User: The target is an Ig-like domain-containing protein from Acanthochromis polyacanthus: AQVSDVHAQTMIGVEKITADLGENVSLPCKAPNNNKTITAVEWSRPDQDPDYVLFYQDGYIHPHNQHPSYQHRVDLQDKELRDGNFSLILKNVTKEDTGRYKCYVYETGKTIELISIIDLEVHGEFVLRVQFVCHSAM

The starting nanobody, numbered sequentially, is: DVQLQASGGGSVQAGGSLRLSCVASQNLSDFAILGWYRQVPGSQRERVALIYRTLTGYAGSVEGRFTISRDNAKNSIYLQMNNLKPEDSAVYYCRATRGRSYWGQGTQVTVSS

Here is the predicted structure of the unmutated complex.
């Protein structure tokens, strides 16, 4: 890819976040307070189909185009849309949650603005250490 | 199983207009999100416009110049593109989502200076 234009846009908004398997994680998206009315917030993964992680409008997370793996696992930090904190709360992360997340805001029927790009990497530990205690019940 | 047929692309000089059409093989009223995307070789596909129920939205680079619309009676999605610029040259893809995404085959738009 021509690196200059794409990298300039992604470098401004790209943040890398790591999380351990099973954690809840917050993916940042903070829009400037600029007197524009925000009518909806979208978190999406371009590498998935459907690619929506969360679509929030009118006080409600709309599940219709949400990827099934995020159902009931996502929330928006500021559901009142008052302080511009549209960070995504992603619960109980799995290895499949590793990927690139994009946060868009929708202004009163006009512009869809990309606010944040997050590269999430989920690390797992050896599960055997956590569960071997349960086998001693004889 | 849903087919989308895109058309209306072509060559035009800067400042000109084009109207893209996308006809669905099934009733569009069942789809939650309708949209247009574009892609130039070597780049990722970028969002141009979408309709989610009554909400419409546009990329900042096309806002005020492009208008997305739908006609449920004709199962069609449109993109009216005015005041075209050379940077609008791309293959344009329509998209409709219902649990998953369905994509049109693309229509080439070429804007010359």
């Amino acid at each position: 890819a021509q690196v200059s234009d794409v990298h300039a846009q992604t470098m401004i908004g790209v943040e890398k976040i790591t999380a351990d398997l099973g954690e809840n994680v917050s993916l940042p998206c903070k829009a400037p307070n600029n007197n524009k009315t925000i009518t909806a917030v979208e978190w999406s993964r371009p590498d998935q189909d459907p690619d929506y992680v969360l679509f929030y409008q009118d006080g409600y997370i709309h599940p219709h185009n949400q990827h099934p793996s995020y159902q009931h696992r996502v929330d928006l930090q500021d559901k009142e849309l008052r302080d511009g904190n549209f960070s995504l709360i992603l619960k109980n992360v799995t290895k499949e949650d590793t990927g690139r997340y994009k946060c868009y805001v929708y202004e009163t029927g006009k512009t869809i603005e990309l606010i944040s790009i997050i590269d999430l990497e989920v690390h797992g530990e050896f599960v055997l250490r956590v569960q071997f205690v349960c086998h001693s019940a004889m | 199983d849903v087919q989308l047929q895109a058309s209306g692309g072509g060559s035009v000089q800067a400042g000109g207009s084009l109207r893209l059409s996308c006809v669905a093989s099934q009733n569009l009223s069942d789809f939650a999100i309708l949209g247009w995307y574009r892609q130039v070789p070597g780049s990722q596909r970028e969002r141009v416009a979408l309709i989610y129920r009554t909400l419409t939205g546009y990329a900042g680079s096309v806002e005020g110049r492009f208008t997305i619309s739908r006609d449920n009676a004709k199962n069609s999605i449109y993109l009216q593109m005015n005041n075209l610029k050379p940077e609008d040259s791309a293959v344009y893809y329509c998209r409709a989502t219902r649990g998953r995404s369905y994509w049109g085959q693309g229509t080439q738009v070429t804007v010359s200076s």

Reply: All structures and binding outcomes here are computed, not measured.

User: What does the nanobody mutation Leu55Ser do?

Reply: It is predicted to diminish binding sharply. Leu55, in CDR2, rests against the target's Phe55 and Tyr106. With serine, no reliable binding mode emerges, probably because a small polar side chain cannot cover those rings.

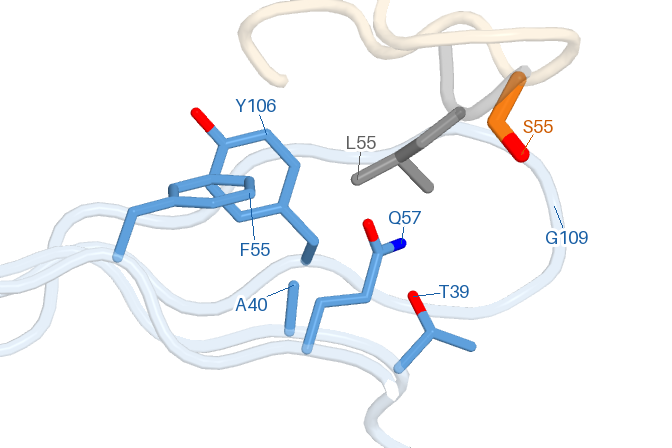
Leu55Ser near target Phe55 and Tyr106, with the old side chain gray, the new one orange and target residues blue. Dashes in these pictures mark polar contacts in a single prediction; only those that persist from model to model count as bonds in the text.

User: And Arg53Ser?

Reply: This is expected to help, and it gives the new working design. The CDR2 arginine hydrogen-bonds to target His64, whereas serine makes no lasting contact. That loss does not explain the gain.

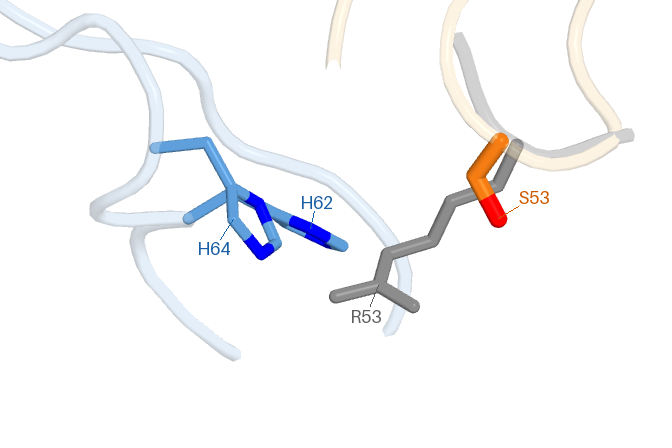
Arg53Ser with target His62 and His64.

User: How does Tyr52Lys fare?

Reply: It is computed to be unfavorable and is dropped. This CDR2 tyrosine lies against the target's Tyr52, Phe55 and His64, hydrogen-bonding to the histidine. Lysine retains only Phe55. Nanobody Gln44 gains a hydrogen bond to target Lys102, apparently too little compensation in this setting.

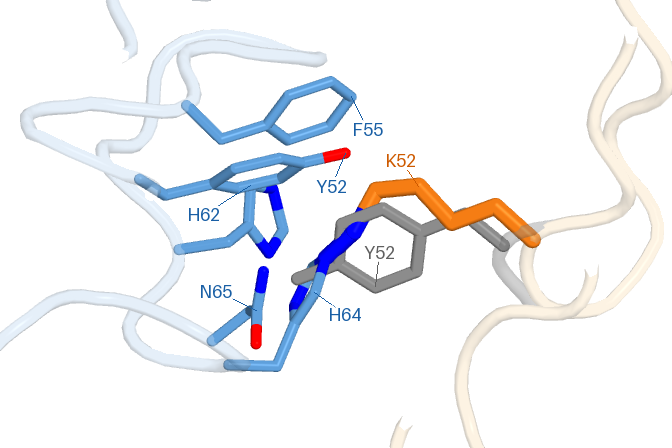
Tyr52Lys among target Tyr52, Phe55, His62 and His64.

User: What about Gly57Ala?

Reply: The variant is a much poorer predicted binder. In CDR2, Gly57 grazes target Lys110 and Ile112. Alanine presses against target Tyr106 and Ile112, while nanobody Tyr52 loses its hydrogen bond to target His64. The methyl may crowd a close fit.

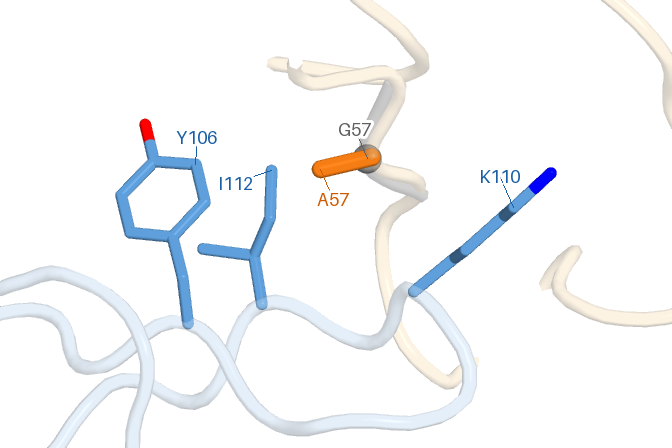
Gly57Ala beside target Tyr106, Lys110 and Ile112.

User: Suppose Leu55Phe is paired with Gly99Pro?

Reply: The pair is far inferior by the score. Phenylalanine keeps target Tyr106 but loses target Phe55, and the nanobody shifts position. In CDR3, glycine brushes target Pro50, and proline brushes both that and Asn65. Either the bulkier ring or the stiffer loop could be responsible.

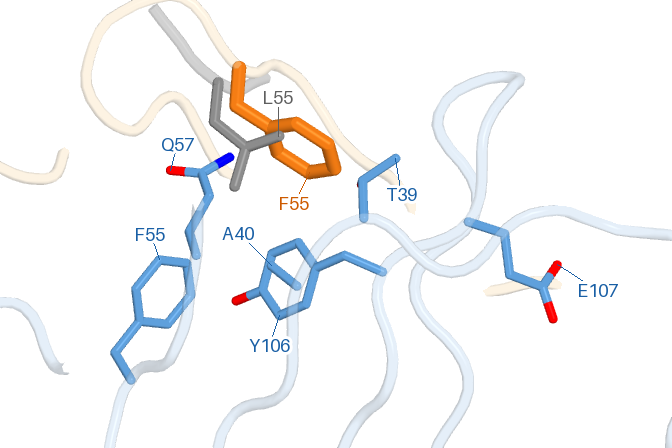
Leu55Phe near target Ala40, Phe55 and Tyr106.

User: And Ala59Lys with Arg100Ile?

Reply: Predicted binding is about unchanged, so the working design stays. CDR2 position 59 only skims target Ile112 either way. In CDR3, isoleucine settles against target Asp49, which arginine hardly reaches, but a hydrocarbon offers a carboxylate little. Nanobody Tyr52 moves its hydrogen bond to the backbone of target His64.

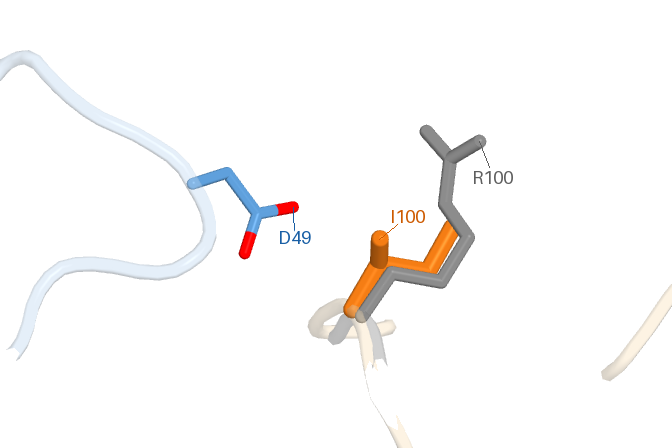
Arg100Ile beside target Asp49.

User: What happens with Tyr58Asn and Arg95Ser?

Reply: Together they are expected to hurt badly, leaving no dependable placement. Tyr58, in CDR2, forms backbone-to-backbone hydrogen bonds with target Lys110 and Ile112 and leans on the lysine. Arg95, in CDR3, makes a salt bridge with target Asp51. Losing the ring or the charge could each matter.

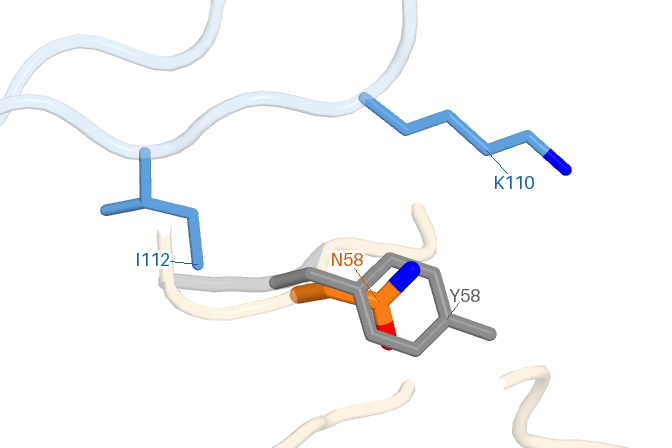
Tyr58Asn with target Lys110 and Ile112.

User: How about Leu55Phe with Thr56Trp?

Reply: This step is computed to be strongly unfavorable, with no convincing complex. Leu55 normally fits against target Phe55 and Tyr106, while its neighbor Thr56 just reaches target Lys110. Adjacent large rings may overfill the space, though neither is tested alone.

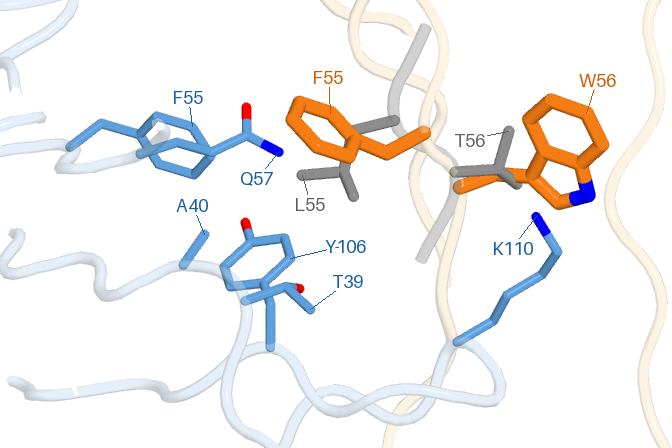
Leu55Phe and Thr56Trp near target Phe55, Tyr106 and Lys110.

User: What does Arg98Tyr do?

Reply: It is predicted to boost binding greatly and joins the working design. This CDR3 arginine has no stable partner, but tyrosine lies against target His64, plausibly a good surface for an aromatic ring.

Around it, the nanobody's Phe31 backbone gains a hydrogen bond to target Asn65, Ile33 reaches target Phe55, and Tyr52 switches its hydrogen bond from target His64 to His62. Nanobody Ala32 and Leu50 let go of target His64 and Ile112, respectively.

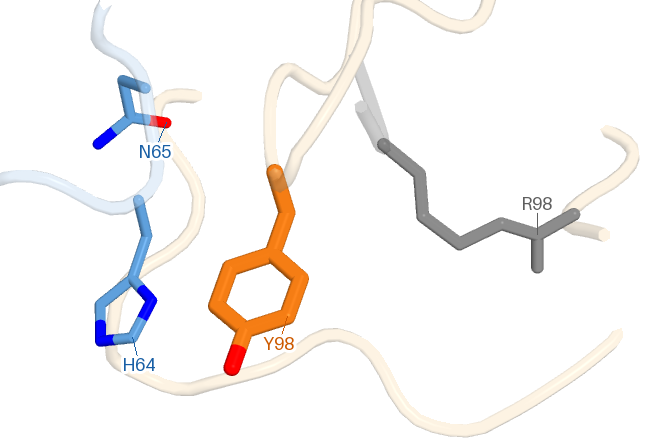
Arg98Tyr with target His64 and Asn65.

User: And Gly57Ala on this background?

Reply: It is again expected to hurt severely. Glycine's light touch on target Tyr106, Lys110 and Ile112 becomes firm contact with Tyr106 and Ile112, and nanobody Leu55 loses target Ala40. The repeat suggests there is no room for a side chain.

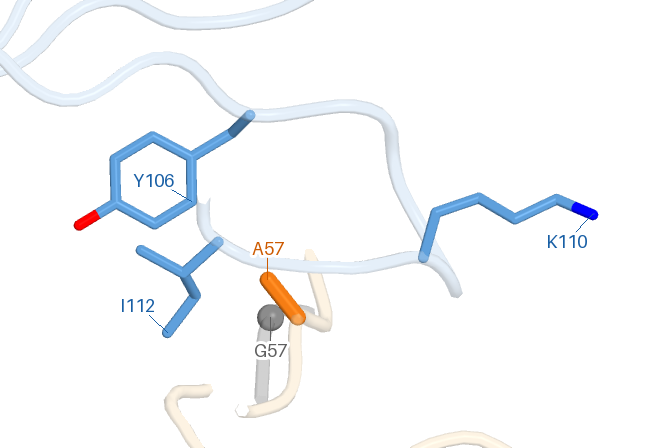
Gly57Ala near target Tyr106, Lys110 and Ile112.

User: What if Tyr52Lys comes with Arg100Gly?

Reply: The result is a better predicted binder, and both mutations enter the working design. Tyrosine contacts target Phe55, Gln57 and His62, hydrogen-bonding to His62. Lysine keeps the first two and hydrogen-bonds to Gln57 instead. Gly100 grazes target His64, where arginine has no steady partner.

Nanobody Phe31 now meets target His62, Leu50 meets target Phe55, and framework Glu63 hydrogen-bonds to the target's Thr111 backbone. Lysine alone is unfavorable in the earlier setting, so the gain may depend on Gly100, Tyr98 or both.

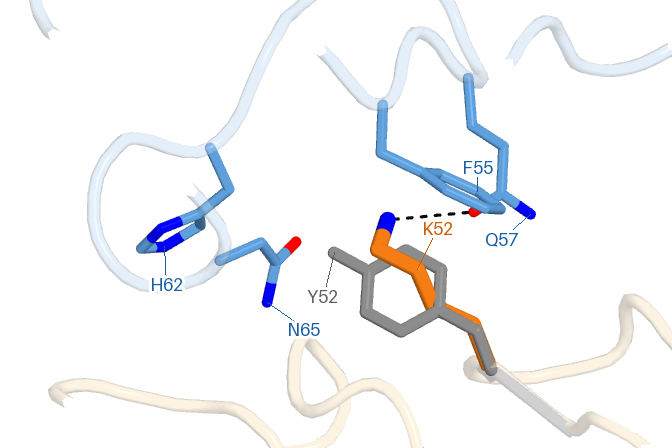
Tyr52Lys among target Phe55, Gln57, His62 and Asn65.

User: How does Lys52Arg compare?

Reply: It is roughly level by the score, so lysine stays. Arginine also lies on target Phe55 and hydrogen-bonds to Gln57, adding a bond to Asn65, but nanobody Glu63 loses its bond to the target's Thr111 backbone. These changes may offset each other.

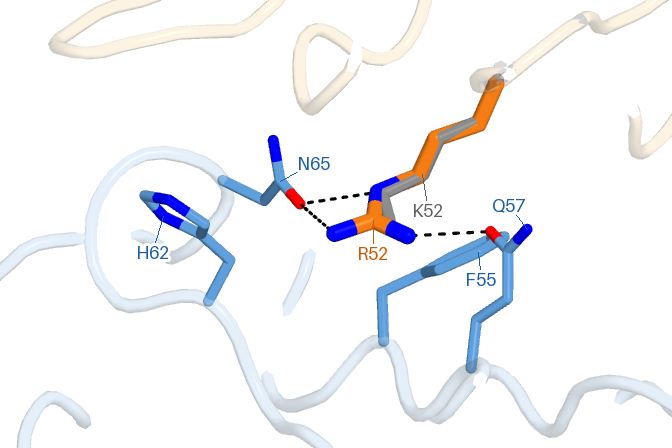
Lys52Arg among target Phe55, Gln57, His62 and Asn65.

User: And Tyr98Arg?

Reply: This reversal is predicted to diminish binding heavily. Tyr98 now covers target His62 and His64, and with arginine the nanobody has no trustworthy placement. That supports the ring's importance against the histidines.

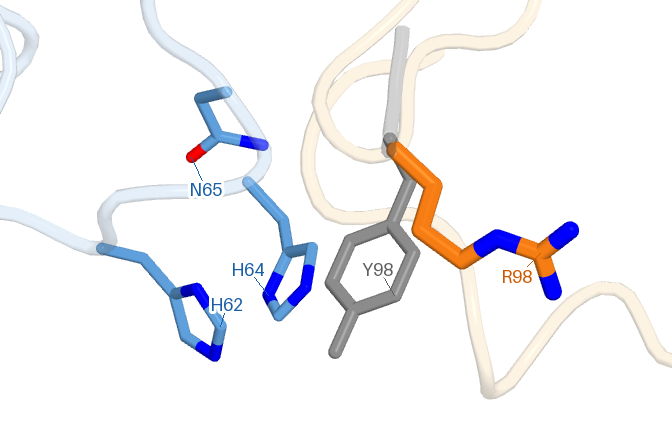
Tyr98Arg, overlaid on the earlier design's pose, with target His62, His64 and Asn65.

User: What about Ile33Pro?

Reply: It is computed to be highly unfavorable. Ile33, in CDR1, nestles among target Tyr52, Phe55 and Asn65, and proline yields no well-defined complex. It probably fills less of that pocket and may distort the backbone.

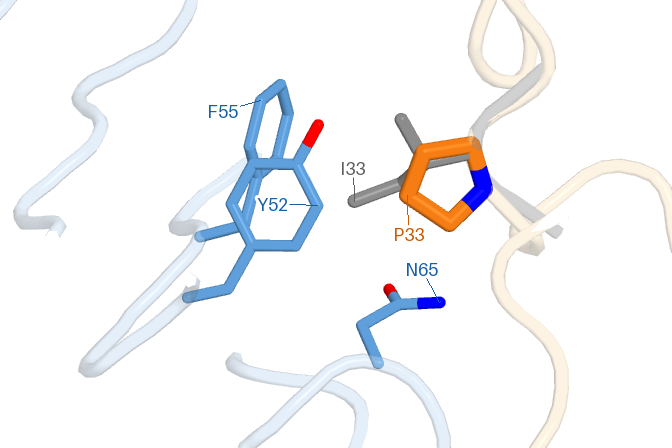
Ile33Pro, overlaid on the earlier design's pose, with target Tyr52, Phe55 and Asn65.

User: And Phe31Arg with Ile33Phe?

Reply: They make a far poorer predicted binder. In CDR1, Phe31 rests on target His62 and hydrogen-bonds through its backbone to target Asn65, whereas arginine merely brushes Asn65. Phe33 keeps isoleucine's partners, and nanobody Lys52 gains target His62. However, nanobody Leu50 loses target Phe55 and Tyr106, and Leu55 loses target Ala40. The lost ring at 31 or added bulk at 33 could be the cause.

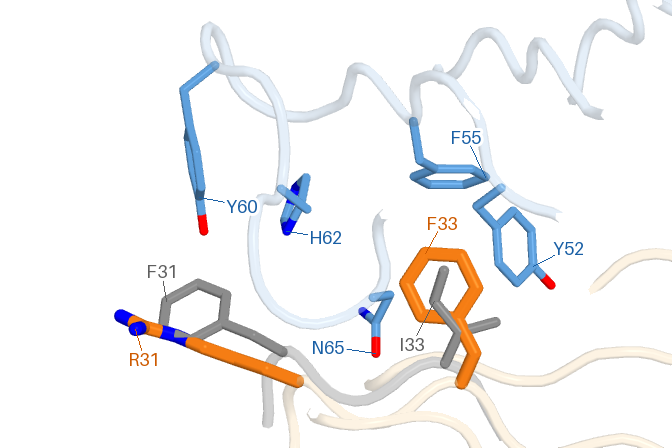
Phe31Arg and Ile33Phe near target Tyr52, Phe55, His62 and Asn65.

User: What does Leu50Ile do?

Reply: It is expected to make little difference and is not kept. This CDR2 leucine touches target Phe55 and Tyr106, while isoleucine touches only Tyr106. Nanobody Lys52 gains packing and a hydrogen bond with target His62, perhaps compensating as Tyr98 loses that histidine and Leu55 loses target Ala40 and Gln57.

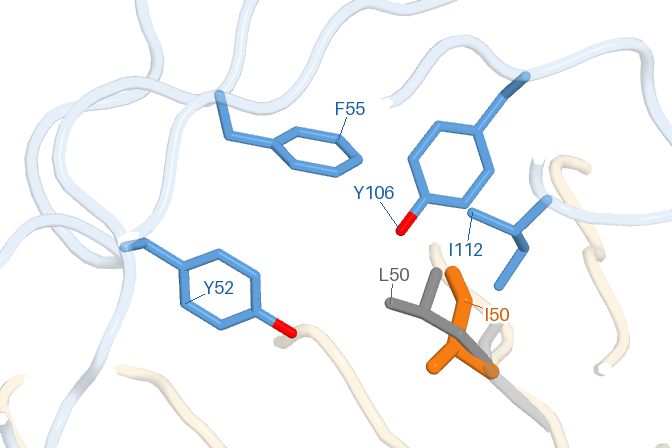
Leu50Ile near target Tyr52, Phe55, Tyr106 and Ile112.

User: Which design comes out best?

Reply: The one carrying Tyr52Lys, Arg53Ser, Arg98Tyr and Arg100Gly. It is a far better predicted binder than the start, with a confidently modelled interface: DVQLQASGGGSVQAGGSLRLSCVASQNLSDFAILGWYRQVPGSQRERVALIKSTLTGYAGSVEGRFTISRDNAKNSIYLQMNNLKPEDSAVYYCRATYGGSYWGQGTQVTVSS

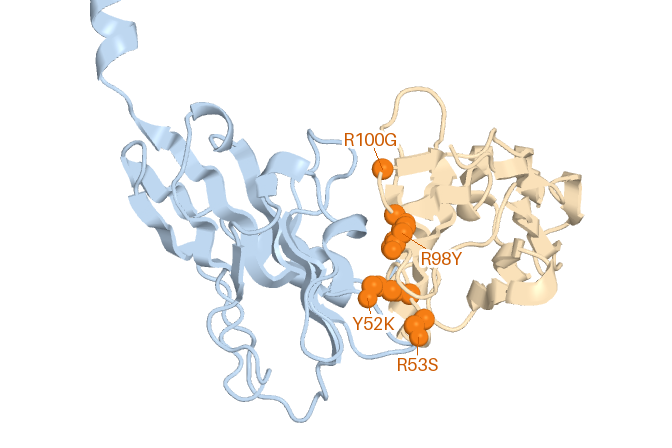
The final complex, with the target pale blue, the nanobody pale orange and side chains that differ from the start as orange spheres.

User: What does this target want from a binder?

Reply: The predictions favor aliphatic side chains against its aromatic patch of Tyr52, Phe55 and Tyr106, supplied by nanobody Ile33, Leu55 and either leucine or isoleucine at 50. They favor rings against its His62 and His64, most clearly nanobody Tyr98, with Phe31 alongside. At nanobody position 52, lysine or arginine can reach target Gln57 when Tyr98 and Gly100 are present, and serine is preferred to arginine at 53.

The modelled interface also uses backbone hydrogen bonds from nanobody Thr54, Thr56 and Tyr58 to the target stretch from Thr108 to Ile112. Salt bridges join nanobody Arg47 to target Glu42, and Arg95 to target Asp49 and Asp51, though neither arginine is tested alone.

On the nanobody, the predictions argue against replacing Gly57 with even alanine, and against serine at 55, proline at 33 or arginine at 98. Larger rings at 33, 55 and 56 also look risky, although they appear only in paired mutations.